The target was the bifunctional inhibitor/plant lipid transfer protein/seed storage helical domain-containing protein from *Amborella trichopoda*.

Target sequence: MAKNVVLFFTLIVLGSSIAQQTPQCQEMQREEMVRDLTPCLSYLTADVNSPDTLCCSGVQNVNAGANSRDMRQSICVCLKEVANGILNLKDDRAAALPGLCGVKLNIPISKSTDCTK

Starting antibody Fv, each chain numbered sequentially from its first residue: VH: QVQLVQSGAEVKKPGASVKVSCKASGYNIRYYPTSWVRQAPGQGIEWMGWINDEDGETNYAQKVQGRVTMTTDRSTSTAYMDLRSLRSDDTAVYYCARGRALIPPDEPPNSSMDVWGQGTTVTVSS VL: DVVMTQSPLSLPVTLGQPASISCRSSQSLLHSNGKNYLNWFQQRPGQSPRRLIYKASNRSSGVPDRFSGSGSGTDFTLKISRVEAEDVGFYYCMQSVEDSATFGGGTKVEIK

Computed backbone of the complex, before any changes:
Amino acid sequence: MAKNVVLFFTLIVLGSSIAQQTPQCQEMQREEMVRDLTPCLSYLTADVNSPDTLCCSGVQNVNAGANSRDMRQSICVCLKEVANGILNLKDDRAAALPGLCGVKLNIPISKSTDCTK
Amino acid sequence: QVQLVQSGAEVKKPGASVKVSCKASGYNIRYYPTSWVRQAPGQGIEWMGWINDEDGETNYAQKVQGRVTMTTDRSTSTAYMDLRSLRSDDTAVYYCARGRALIPPDEPPNSSMDVWGQGTTVTVSS
Amino acid sequence: DVVMTQSPLSLPVTLGQPASISCRSSQSLLHSNGKNYLNWFQQRPGQSPRRLIYKASNRSSGVPDRFSGSGSGTDFTLKISRVEAEDVGFYYCMQSVEDSATFGGGTKVEIK
């Protein structure tokens, strides 16, 4: 009886800890976000001085998907992954981008965001 | 709207060359390689290669290596596939497709092809 | 090169019934990042190919949920839960785990 109880607790704790403590970027979300934000690369890397219409449409699409806490957390993880994939990303431009596009995106575009909040 | 629009049908003689164009709209070709495939009449799809506009890197299928040149023109948002020394077995519909976005690291180079052109029929006959 | 083998080559189906297409690869399509790089494409008569499934099981945007992909390593399956008239055409698998892509030979789906 004690053996079975210990095994049961161990399995529950490991499964619960992994599933509950790690918000994830789903493959479909990642592909959509890459598509949405790729037009912003010229601005984010300082090749141009302002985001164009395609970039801002993409930012608006990302914002439109952030309609629940679970979605905001997964979008946060996706943004972090995308930001880490951008060679020569300018952090100040990433921070300014939503405002330049007229979007109140409550999730930062950053390599180092804590997505558990 | 993301789309790829290709040049019109071509009829060529053996030994000639053909250059197919693929105009991209709704995205920046600098950040997506362009892939090229072909489909002979009644046959499956054969991959020909890709070109990365950012650095000009290309990867060509062994079967067409030495006869194909892929290029891009960023100012017109257009990719080109130039196939030389044409043979009758080059008769096919040629397609361009959008390749993998260059943002996510650790993805294989051919992990996309999510948008396709309408196809360009090339007929090589004596 | 990775060889992709599809079966069946021809698949006559009844409207409203399920359909299943198999794709086998000569080498594992499981990348070191833990993902399977197998794609499914649909080519309707007279049209260019359209991507249905990527990374073995993820539907592309706008693809109906009656299409599903499954499998791992060397064995993959595309399923259509209820075939509709618009599903007629050819279906191709493609490996994208290497520098060069390889397509399967195709499966013709038609209404009997």

The structures and binding effects described here are all computed predictions; none was measured in a laboratory.

## Variant 1: light-chain K35R

The first swap replaced a lysine in CDR-L1 with arginine, and it was computed to be favorable against the starting design. Light-chain K35 had lain against target E27 and formed a salt bridge with it, while sitting close to the like-charged target R30. R35 did all of this too. Both side chains are long and positively charged, which suits an acidic partner such as E27. The contacts at this position therefore don't explain the gain. The one change elsewhere was that heavy-chain R98 no longer sat close to target R35, another positive residue. K35R was carried forward as the current lead.

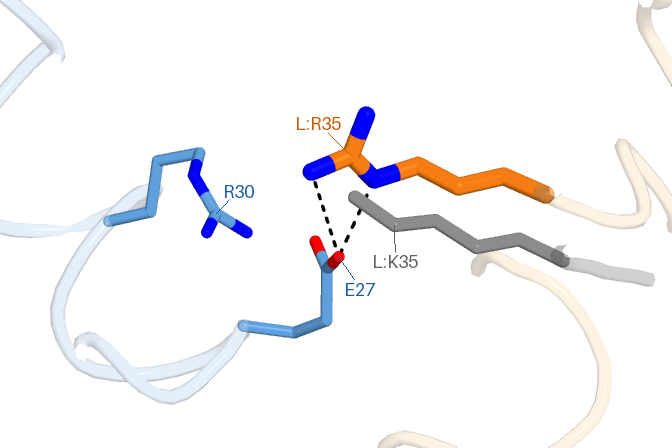
Light-chain K35R beside target E27 and R30, with the old side chain in gray, the new one in orange and the target's residues in blue. Throughout, dashed lines are the polar contacts of just the one model drawn; the text follows the consensus of the predictions, so the two can differ.

## Variant 2: heavy-chain R100M and L102R

Two swaps in CDR-H3 were made together, and the pair came out ahead in the prediction. Before the change, neither heavy-chain R100 nor L102 had a steady contact with the target. M100 now rested against target E31 and V34, whereas R102 still touched nothing steadily. Around them, heavy-chain I103 gained contact with target G85 as P105 lost it, and light-chain Y54 exchanged a hydrogen bond to target E31 for one to the backbone of M28. Heavy-chain R98 was again close to target R35.

A likely contributor is that methionine, uncharged and largely nonpolar, suits a neighbor like V34 better than arginine does. Still, the two swaps were never separated, so the gain belongs to the pair. Both went into the current lead.

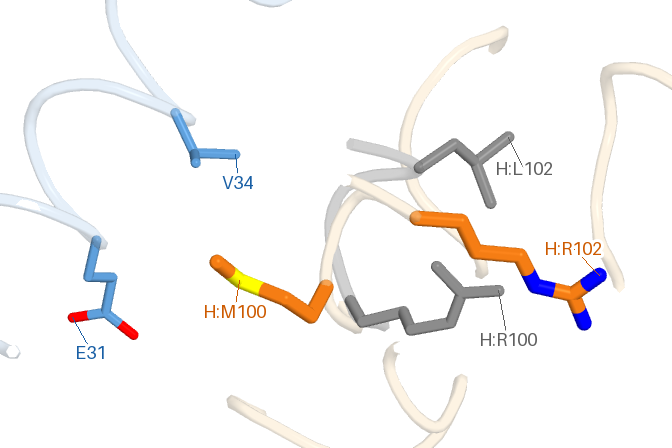
Heavy-chain R100M and L102R, with target E31 and V34.

## Variant 3: heavy-chain N28V, E107Y and S112H, with light-chain K55Y

This variant combined a swap in CDR-H1, two in CDR-H3 and one in CDR-L2. It came out far behind the current lead in the prediction, and the lead was kept. In that lead, heavy-chain N28 and E107 had no steady target contact, and S112 only grazed target E31. Light-chain K55 was the busy one, holding a salt bridge with target E27.

The model could not place this variant reliably, so its new contacts can't be read. One plausible cost is that tyrosine at light-chain 55 carries no positive charge with which to answer E27. With four swaps made at once, the share of each remains unknown.

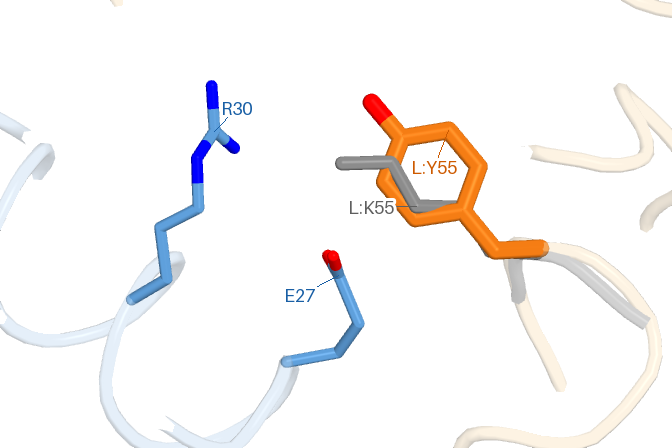
Light-chain K55Y near target E27 and R30, with the variant laid onto the earlier design's pose.

## Variant 4: heavy-chain Y32F and S112Y

One swap in CDR-H1 and one in CDR-H3 were tried together, and the variant was computed to be unfavorable, so the current lead stood. The result is instructive because both new residues appeared well occupied. Heavy-chain Y32 had rested on target T38; F32 touched both T38 and R35. S112 had only brushed target E31, while Y112 lay against E31 and R35 and its side chain formed a hydrogen bond to the backbone of E31.

Other contacts disappeared, however: heavy-chain Y31 came off target L41, M100 off E31 and I103 off G85, though P105 regained G85. The new contacts may have come at the expense of neighboring ones, but the pair doesn't show which swap was responsible.

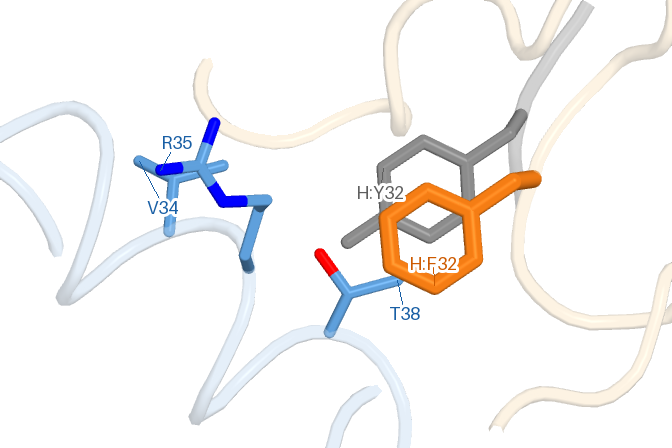
Heavy-chain Y32F with target V34, R35 and T38.

## Variant 5: light-chain R35N

Here the arginine gained in CDR-L1 was swapped alone for asparagine. The variant came out far behind in the prediction, and R35 was retained. In the current lead, light-chain R35 lay along target E27 and made a salt bridge with it, close to target R30.

No trustworthy placement emerged for N35, so its contacts are unknown. The chemistry nevertheless offers a reason: asparagine is shorter and neutral, and cannot form that salt bridge. As the only swap, it ties the large predicted loss directly to this position.

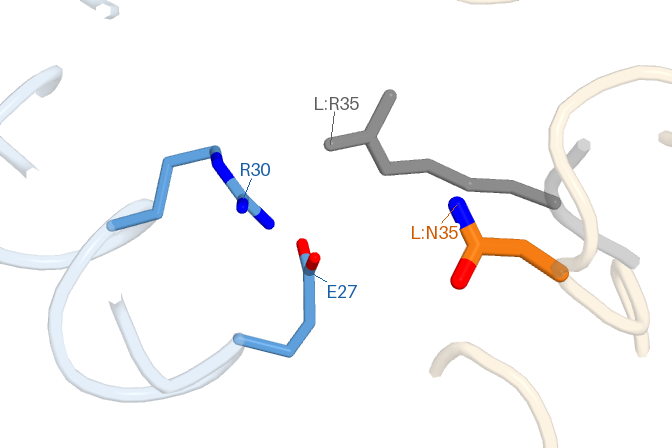
Light-chain R35N with target E27 and R30.

## Variant 6: heavy-chain P104R and light-chain K55E

This variant put a positive charge into CDR-H3 and a negative one into CDR-L2. It was computed to be strongly unfavorable and was not carried forward. Heavy-chain P104 had made only marginal contact with target G85, while light-chain K55 had bridged to target E27.

Again the model gave no dependable position for the new side chains. Glutamate at light-chain 55 would place a negative charge where a positive one had faced E27, so repulsion probably contributed. The effect of P104R cannot be judged separately.

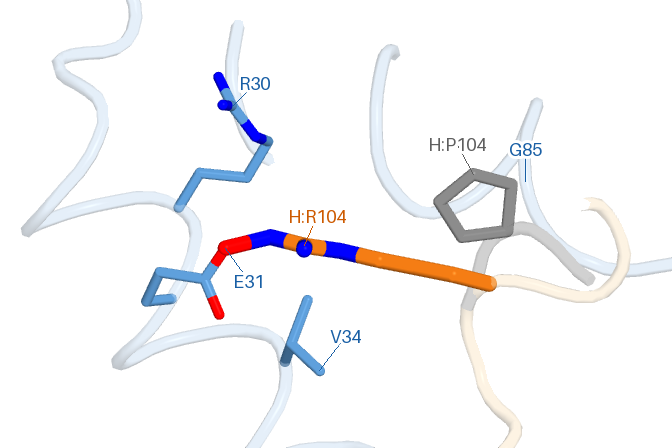
Heavy-chain P104R with target R30, E31, V34 and G85.

## Variant 7: light-chain Y54F

A single swap removed the hydroxyl from a framework tyrosine beside CDR-L2, and the variant came out ahead in the prediction. Light-chain Y54 had used its side chain for a hydrogen bond to the backbone of target M28 and had rested on E31. F54 gave up the hydrogen bond but lay against E27, M28 and E31.

The broader contact of a less polar aromatic ring may have outweighed the lost hydrogen bond. Elsewhere, heavy-chain Y32 gained contact with target R35, and heavy-chain D114 came close to the like-charged E31. F54 joined the current lead.

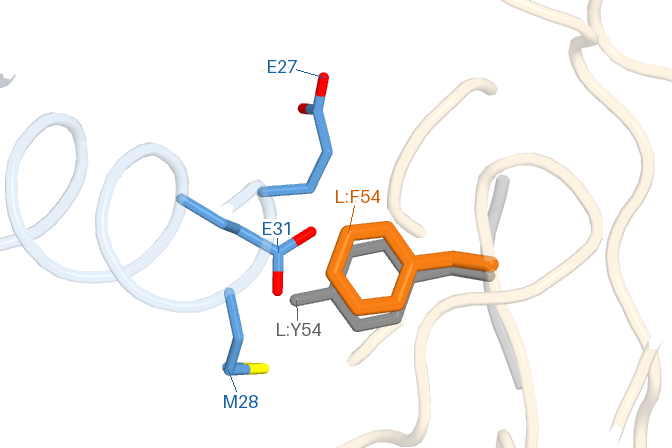
Light-chain Y54F with target E27, M28 and E31.

## Variant 8: heavy-chain I103L and P104L

Two adjacent CDR-H3 residues both became leucine, and the variant was computed to be favorable. Heavy-chain I103 had touched target V34, L41, V82, G85 and I86. L103 kept V34, L41 and I86 and reached L37 and T38. P104 had only skimmed G85, but L104 settled against V34, V82, G85 and I86, taking over the contacts with V82 and G85 that position 103 gave up.

This patch of the target is largely nonpolar, so two flexible, greasy side chains plausibly fill it better together. Nearby, heavy-chain N28 gained contact with target L54, A101 with R35, and E107 formed a salt bridge with R30. Light-chain F54 lost its contact with E31, and light-chain R51 was no longer close to target R35. The two leucines were carried forward as a pair, with their separate effects unresolved.

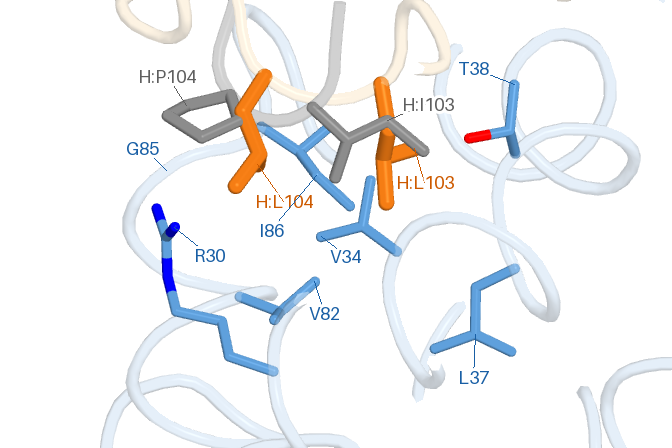
Heavy-chain I103L and P104L with target R30, V34, L37, T38, V82, G85 and I86, the old binder laid onto the new pose.

## Variant 9: heavy-chain N28S and Y32H

Two CDR-H1 swaps left the prediction essentially unchanged, and the current lead stayed as it was. Heavy-chain N28 had rested on target L54, which S28 scarcely reached. Y32 and H32 both lay against target R35. Heavy-chain M100 also lost its contact with E31.

The small, polar serine gives L54 little to pack against, yet that loss carried no visible penalty here. This edge of the interface seems tolerant.

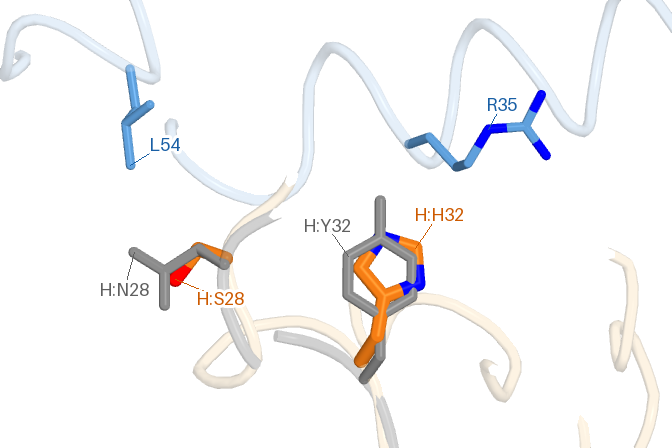
Heavy-chain Y32H and N28S with target R35 and L54.

## Variant 10: heavy-chain L103N, with light-chain R35S, F54Y and K55Q

This variant made four positions more polar or less charged, and it came out far behind in the prediction. The current lead was unchanged. Heavy-chain L103 had been buried among target V34, L37, T38, L41 and I86. Light-chain R35 and K55 had both formed salt bridges with E27, and F54 had lain on E27 and M28.

The variant's own placement was too uncertain to interpret. Asparagine is poorly suited to a mostly nonpolar pocket, and neither serine nor glutamine can replace a positive charge, so several losses probably combined. None can be singled out.

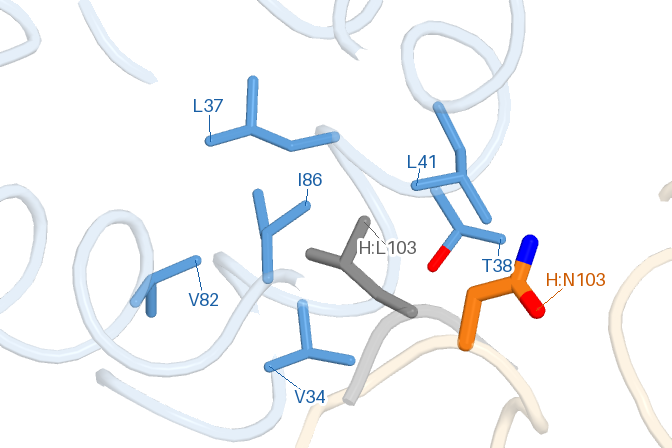
Heavy-chain L103N among target V34, L37, T38, L41, V82 and I86, with the variant laid onto the earlier design's pose.

## Variant 11: heavy-chain M100R and L104P, with light-chain R35K and F54Y

These four swaps restored residues from the starting design, and together they were computed to be strongly unfavorable. The current lead was kept. Heavy-chain R100 lost the contacts M100 had made with target E31 and V34. P104 touched only G85, where L104 had also covered V34, V82 and I86.

Light-chain K35 preserved the salt bridge with E27 but no longer rested on target R30. Y54 regained a hydrogen bond to E31 and lay against it, losing E27 and M28. Heavy-chain N28, Y31 and Y32 also let go of target L54, P39 and R35 respectively, while heavy-chain R30 gained a salt bridge with target D47. The shrinking nonpolar contact in CDR-H3 is a reasonable partial explanation, though the swaps were not tested apart.

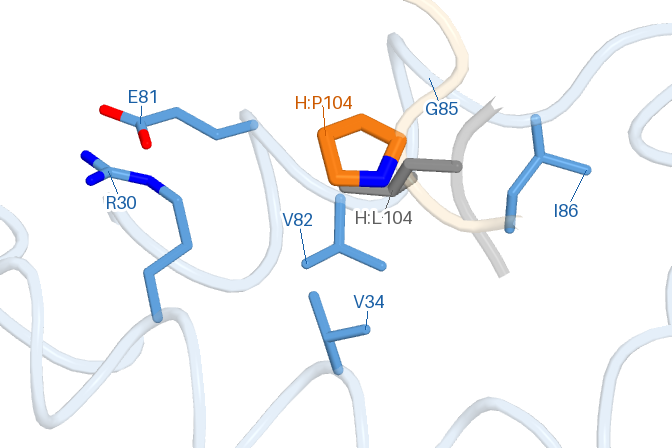
Heavy-chain L104P with target R30, V34, E81, V82, G85 and I86.

## Variant 12: heavy-chain E107D and light-chain F54P

One swap shortened an acid in CDR-H3, and the other replaced the framework phenylalanine with proline. The variant came out far behind in the prediction, leaving the current lead in place. Heavy-chain D107 kept the salt bridge with target R30 but now also sat near the like-charged E27. Light-chain F54 had lain on E27 and M28; P54 made only slight contact with M28.

The whole binding pose shifted, and heavy-chain N28, Y31 and M100 lost target L54, P39 and V34 respectively. Proline has no aromatic ring to spread over E27 and M28, which may have weakened this corner. The variant doesn't separate that effect from E107D.

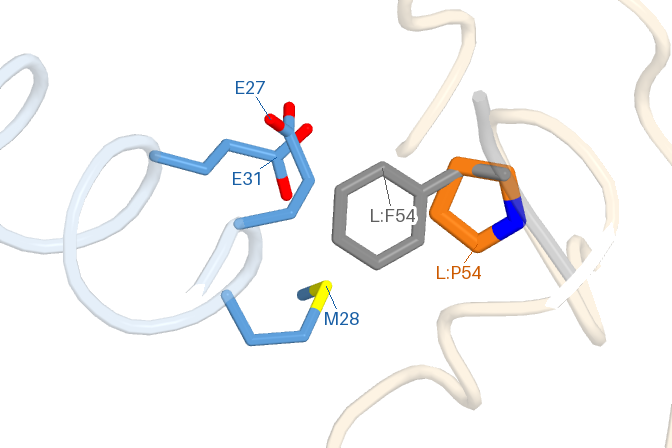
Light-chain F54P with target E27, M28 and E31.

## Variant 13: heavy-chain N28S

This CDR-H1 swap, now tested alone, made no appreciable difference in the prediction, and N28 remained in the current lead. S28 only just met target L54, where N28 had rested against it, and heavy-chain M100 again lost E31.

The contact with L54 therefore appears dispensable, at least for this change from one polar residue to a smaller one.

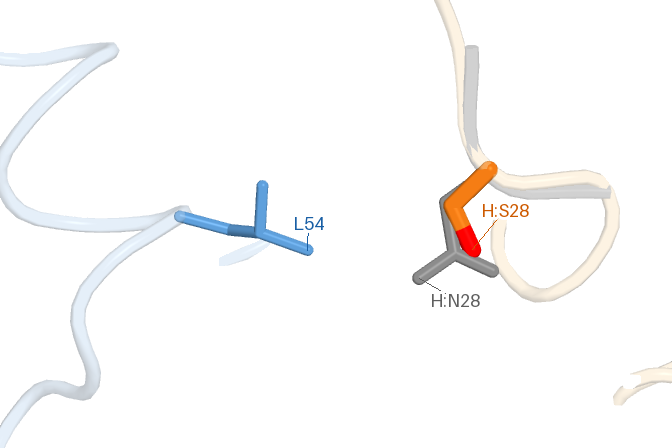
Heavy-chain N28S with target L54.

## Variant 14: heavy-chain Y32H

The other CDR-H1 swap, also tested alone, was computed to be neutral, so the current lead still carried Y32. Histidine kept the contact with target R35. Heavy-chain E107 gained packing against target R30, while M100 lost E31.

Both tyrosine and histidine have aromatic rings, which may be why either could occupy this place beside R35.

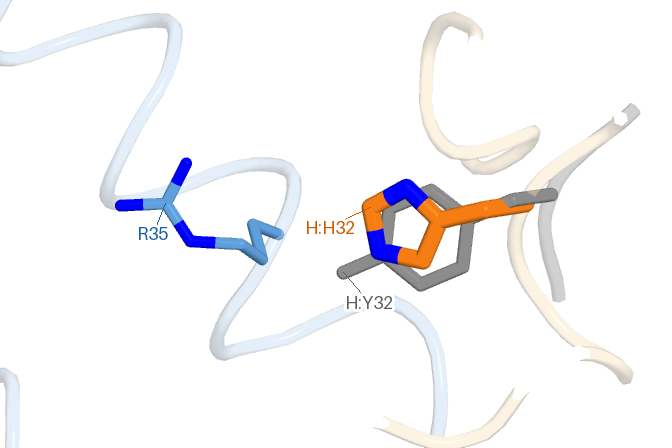
Heavy-chain Y32H with target R35.

## Variant 15: heavy-chain N28S, Y32H and D55N, with light-chain N58A

The two CDR-H1 swaps returned alongside one in CDR-H2 and one in CDR-L2, and this combination came out ahead in the prediction. S28 again barely met target L54, and H32 stayed on R35. Heavy-chain D55 had no steady target contact, nor did N55. Light-chain A58 rested on target E27, as N58 had.

Because N28S and Y32H had been neutral as a pair, the gain appeared only once D55N and N58A were added; the variant can't divide it between them. Nor do their contacts explain it. Around them, heavy-chain A101 gained V34 and light-chain F54 regained E31, while heavy-chain M100 lost E31. All four swaps entered the current lead.

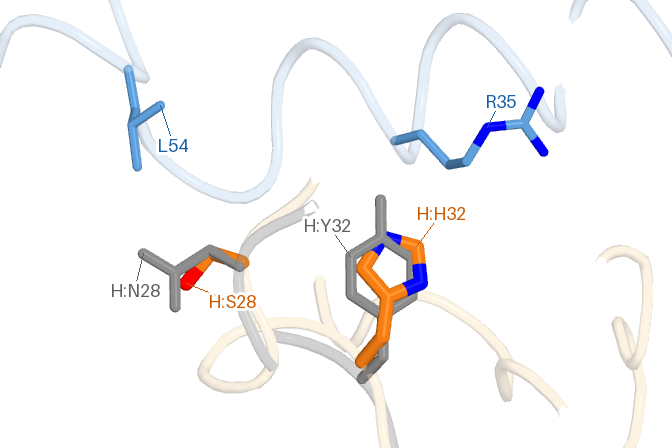
Heavy-chain Y32H and N28S with target R35 and L54.

## Variant 16: heavy-chain S28L, Y31H, L104I and S112T

Two CDR-H1 swaps and two in CDR-H3 were combined, and the variant was computed to be strongly unfavorable. It was set aside. Several local contacts looked sound: L28 rested on target L54, H31 stayed on T38 and P39 as Y31 had, and T112 lay against E31, which S112 had only grazed.

The visible loss was at heavy-chain 104, where isoleucine kept V82 and G85 but gave up V34 and I86. Isoleucine is as nonpolar as leucine but differently shaped, so a poorer fit may have contributed. Four simultaneous swaps leave that unproven.

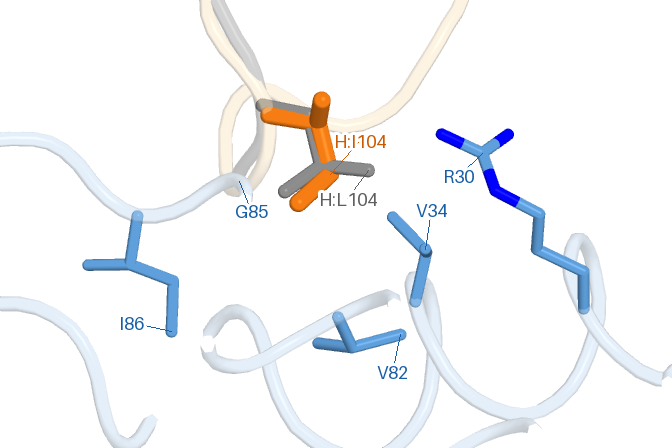
Heavy-chain L104I with target R30, V34, V82, G85 and I86.

## Variant 17: heavy-chain A101G and D114L

Two more CDR-H3 swaps were tried, and the variant came out behind in the prediction, so the current lead was retained. Heavy-chain A101 had packed against target V34, R35 and T38; G101 barely met T38. D114 had formed a salt bridge with target R35 despite lying near the like-charged E31, and L114 made only faint contact with M28, E31 and R35.

Heavy-chain Y31 gained a hydrogen bond to target D52 and contact with L54, and R98 packed on R35, but light-chain F54 lost E31. Glycine's missing methyl group and leucine's lack of charge both plausibly hurt, in proportions the pair can't reveal.

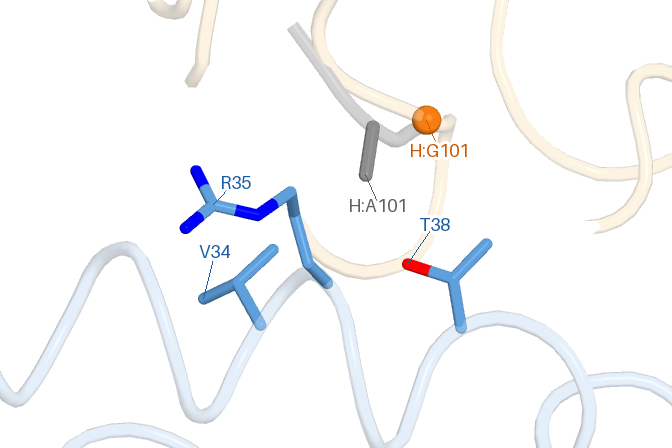
Heavy-chain A101G with target V34, R35 and T38.

## The best design

The best design overall was Variant 15, predicted to be far better than the starting antibody.

Final antibody Fv: VH: QVQLVQSGAEVKKPGASVKVSCKASGYSIRYHPTSWVRQAPGQGIEWMGWINDENGETNYAQKVQGRVTMTTDRSTSTAYMDLRSLRSDDTAVYYCARGMARLLPDEPPNSSMDVWGQGTTVTVSS VL: DVVMTQSPLSLPVTLGQPASISCRSSQSLLHSNGRNYLNWFQQRPGQSPRRLIFKASARSSGVPDRFSGSGSGTDFTLKISRVEAEDVGFYYCMQSVEDSATFGGGTKVEIK

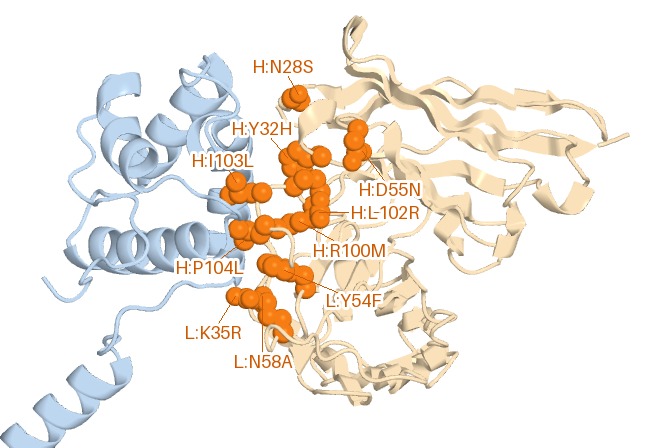
The whole final complex, with the target in pale blue, the binder in pale orange and the side chains that differ from the start as orange spheres.

## What this target wants from a binder

The predictions favored two complementary regions. The light chain needed positive charge facing target E27. At light-chain 35, arginine came out ahead of lysine, and asparagine alone was far behind. Keeping lysine at light-chain 55 is also favored, though each replacement there was tested alongside other swaps. Light-chain R51, never varied, held a salt bridge with E31 in the final model. At light-chain 54, phenylalanine was favored over tyrosine when tested alone; proline appeared only in a losing pair.

The heavy chain's CDR-H3 needed nonpolar side chains against the patch around target V34, L41, V82 and I86. Leucines at 103 and 104 were favored as a pair, and methionine at 100 was favored together with R102. Asparagine at 103, and proline, arginine or isoleucine at 104, all occurred in variants that fell far behind, but never alone. Alanine at 101 and aspartate at 114 are best kept, with the same caution about their joint test. Glutamate at 107 could pair with target R30, and its replacements appeared only in losing combinations.

Heavy-chain 28 and 32 were more forgiving: serine and histidine, respectively, were neutral there. The predictions advise against removing positive charge near E27 or placing polar groups in the nonpolar patch. They also caution against judging a swap by its new contacts alone, since several variants gained contacts and still came out behind.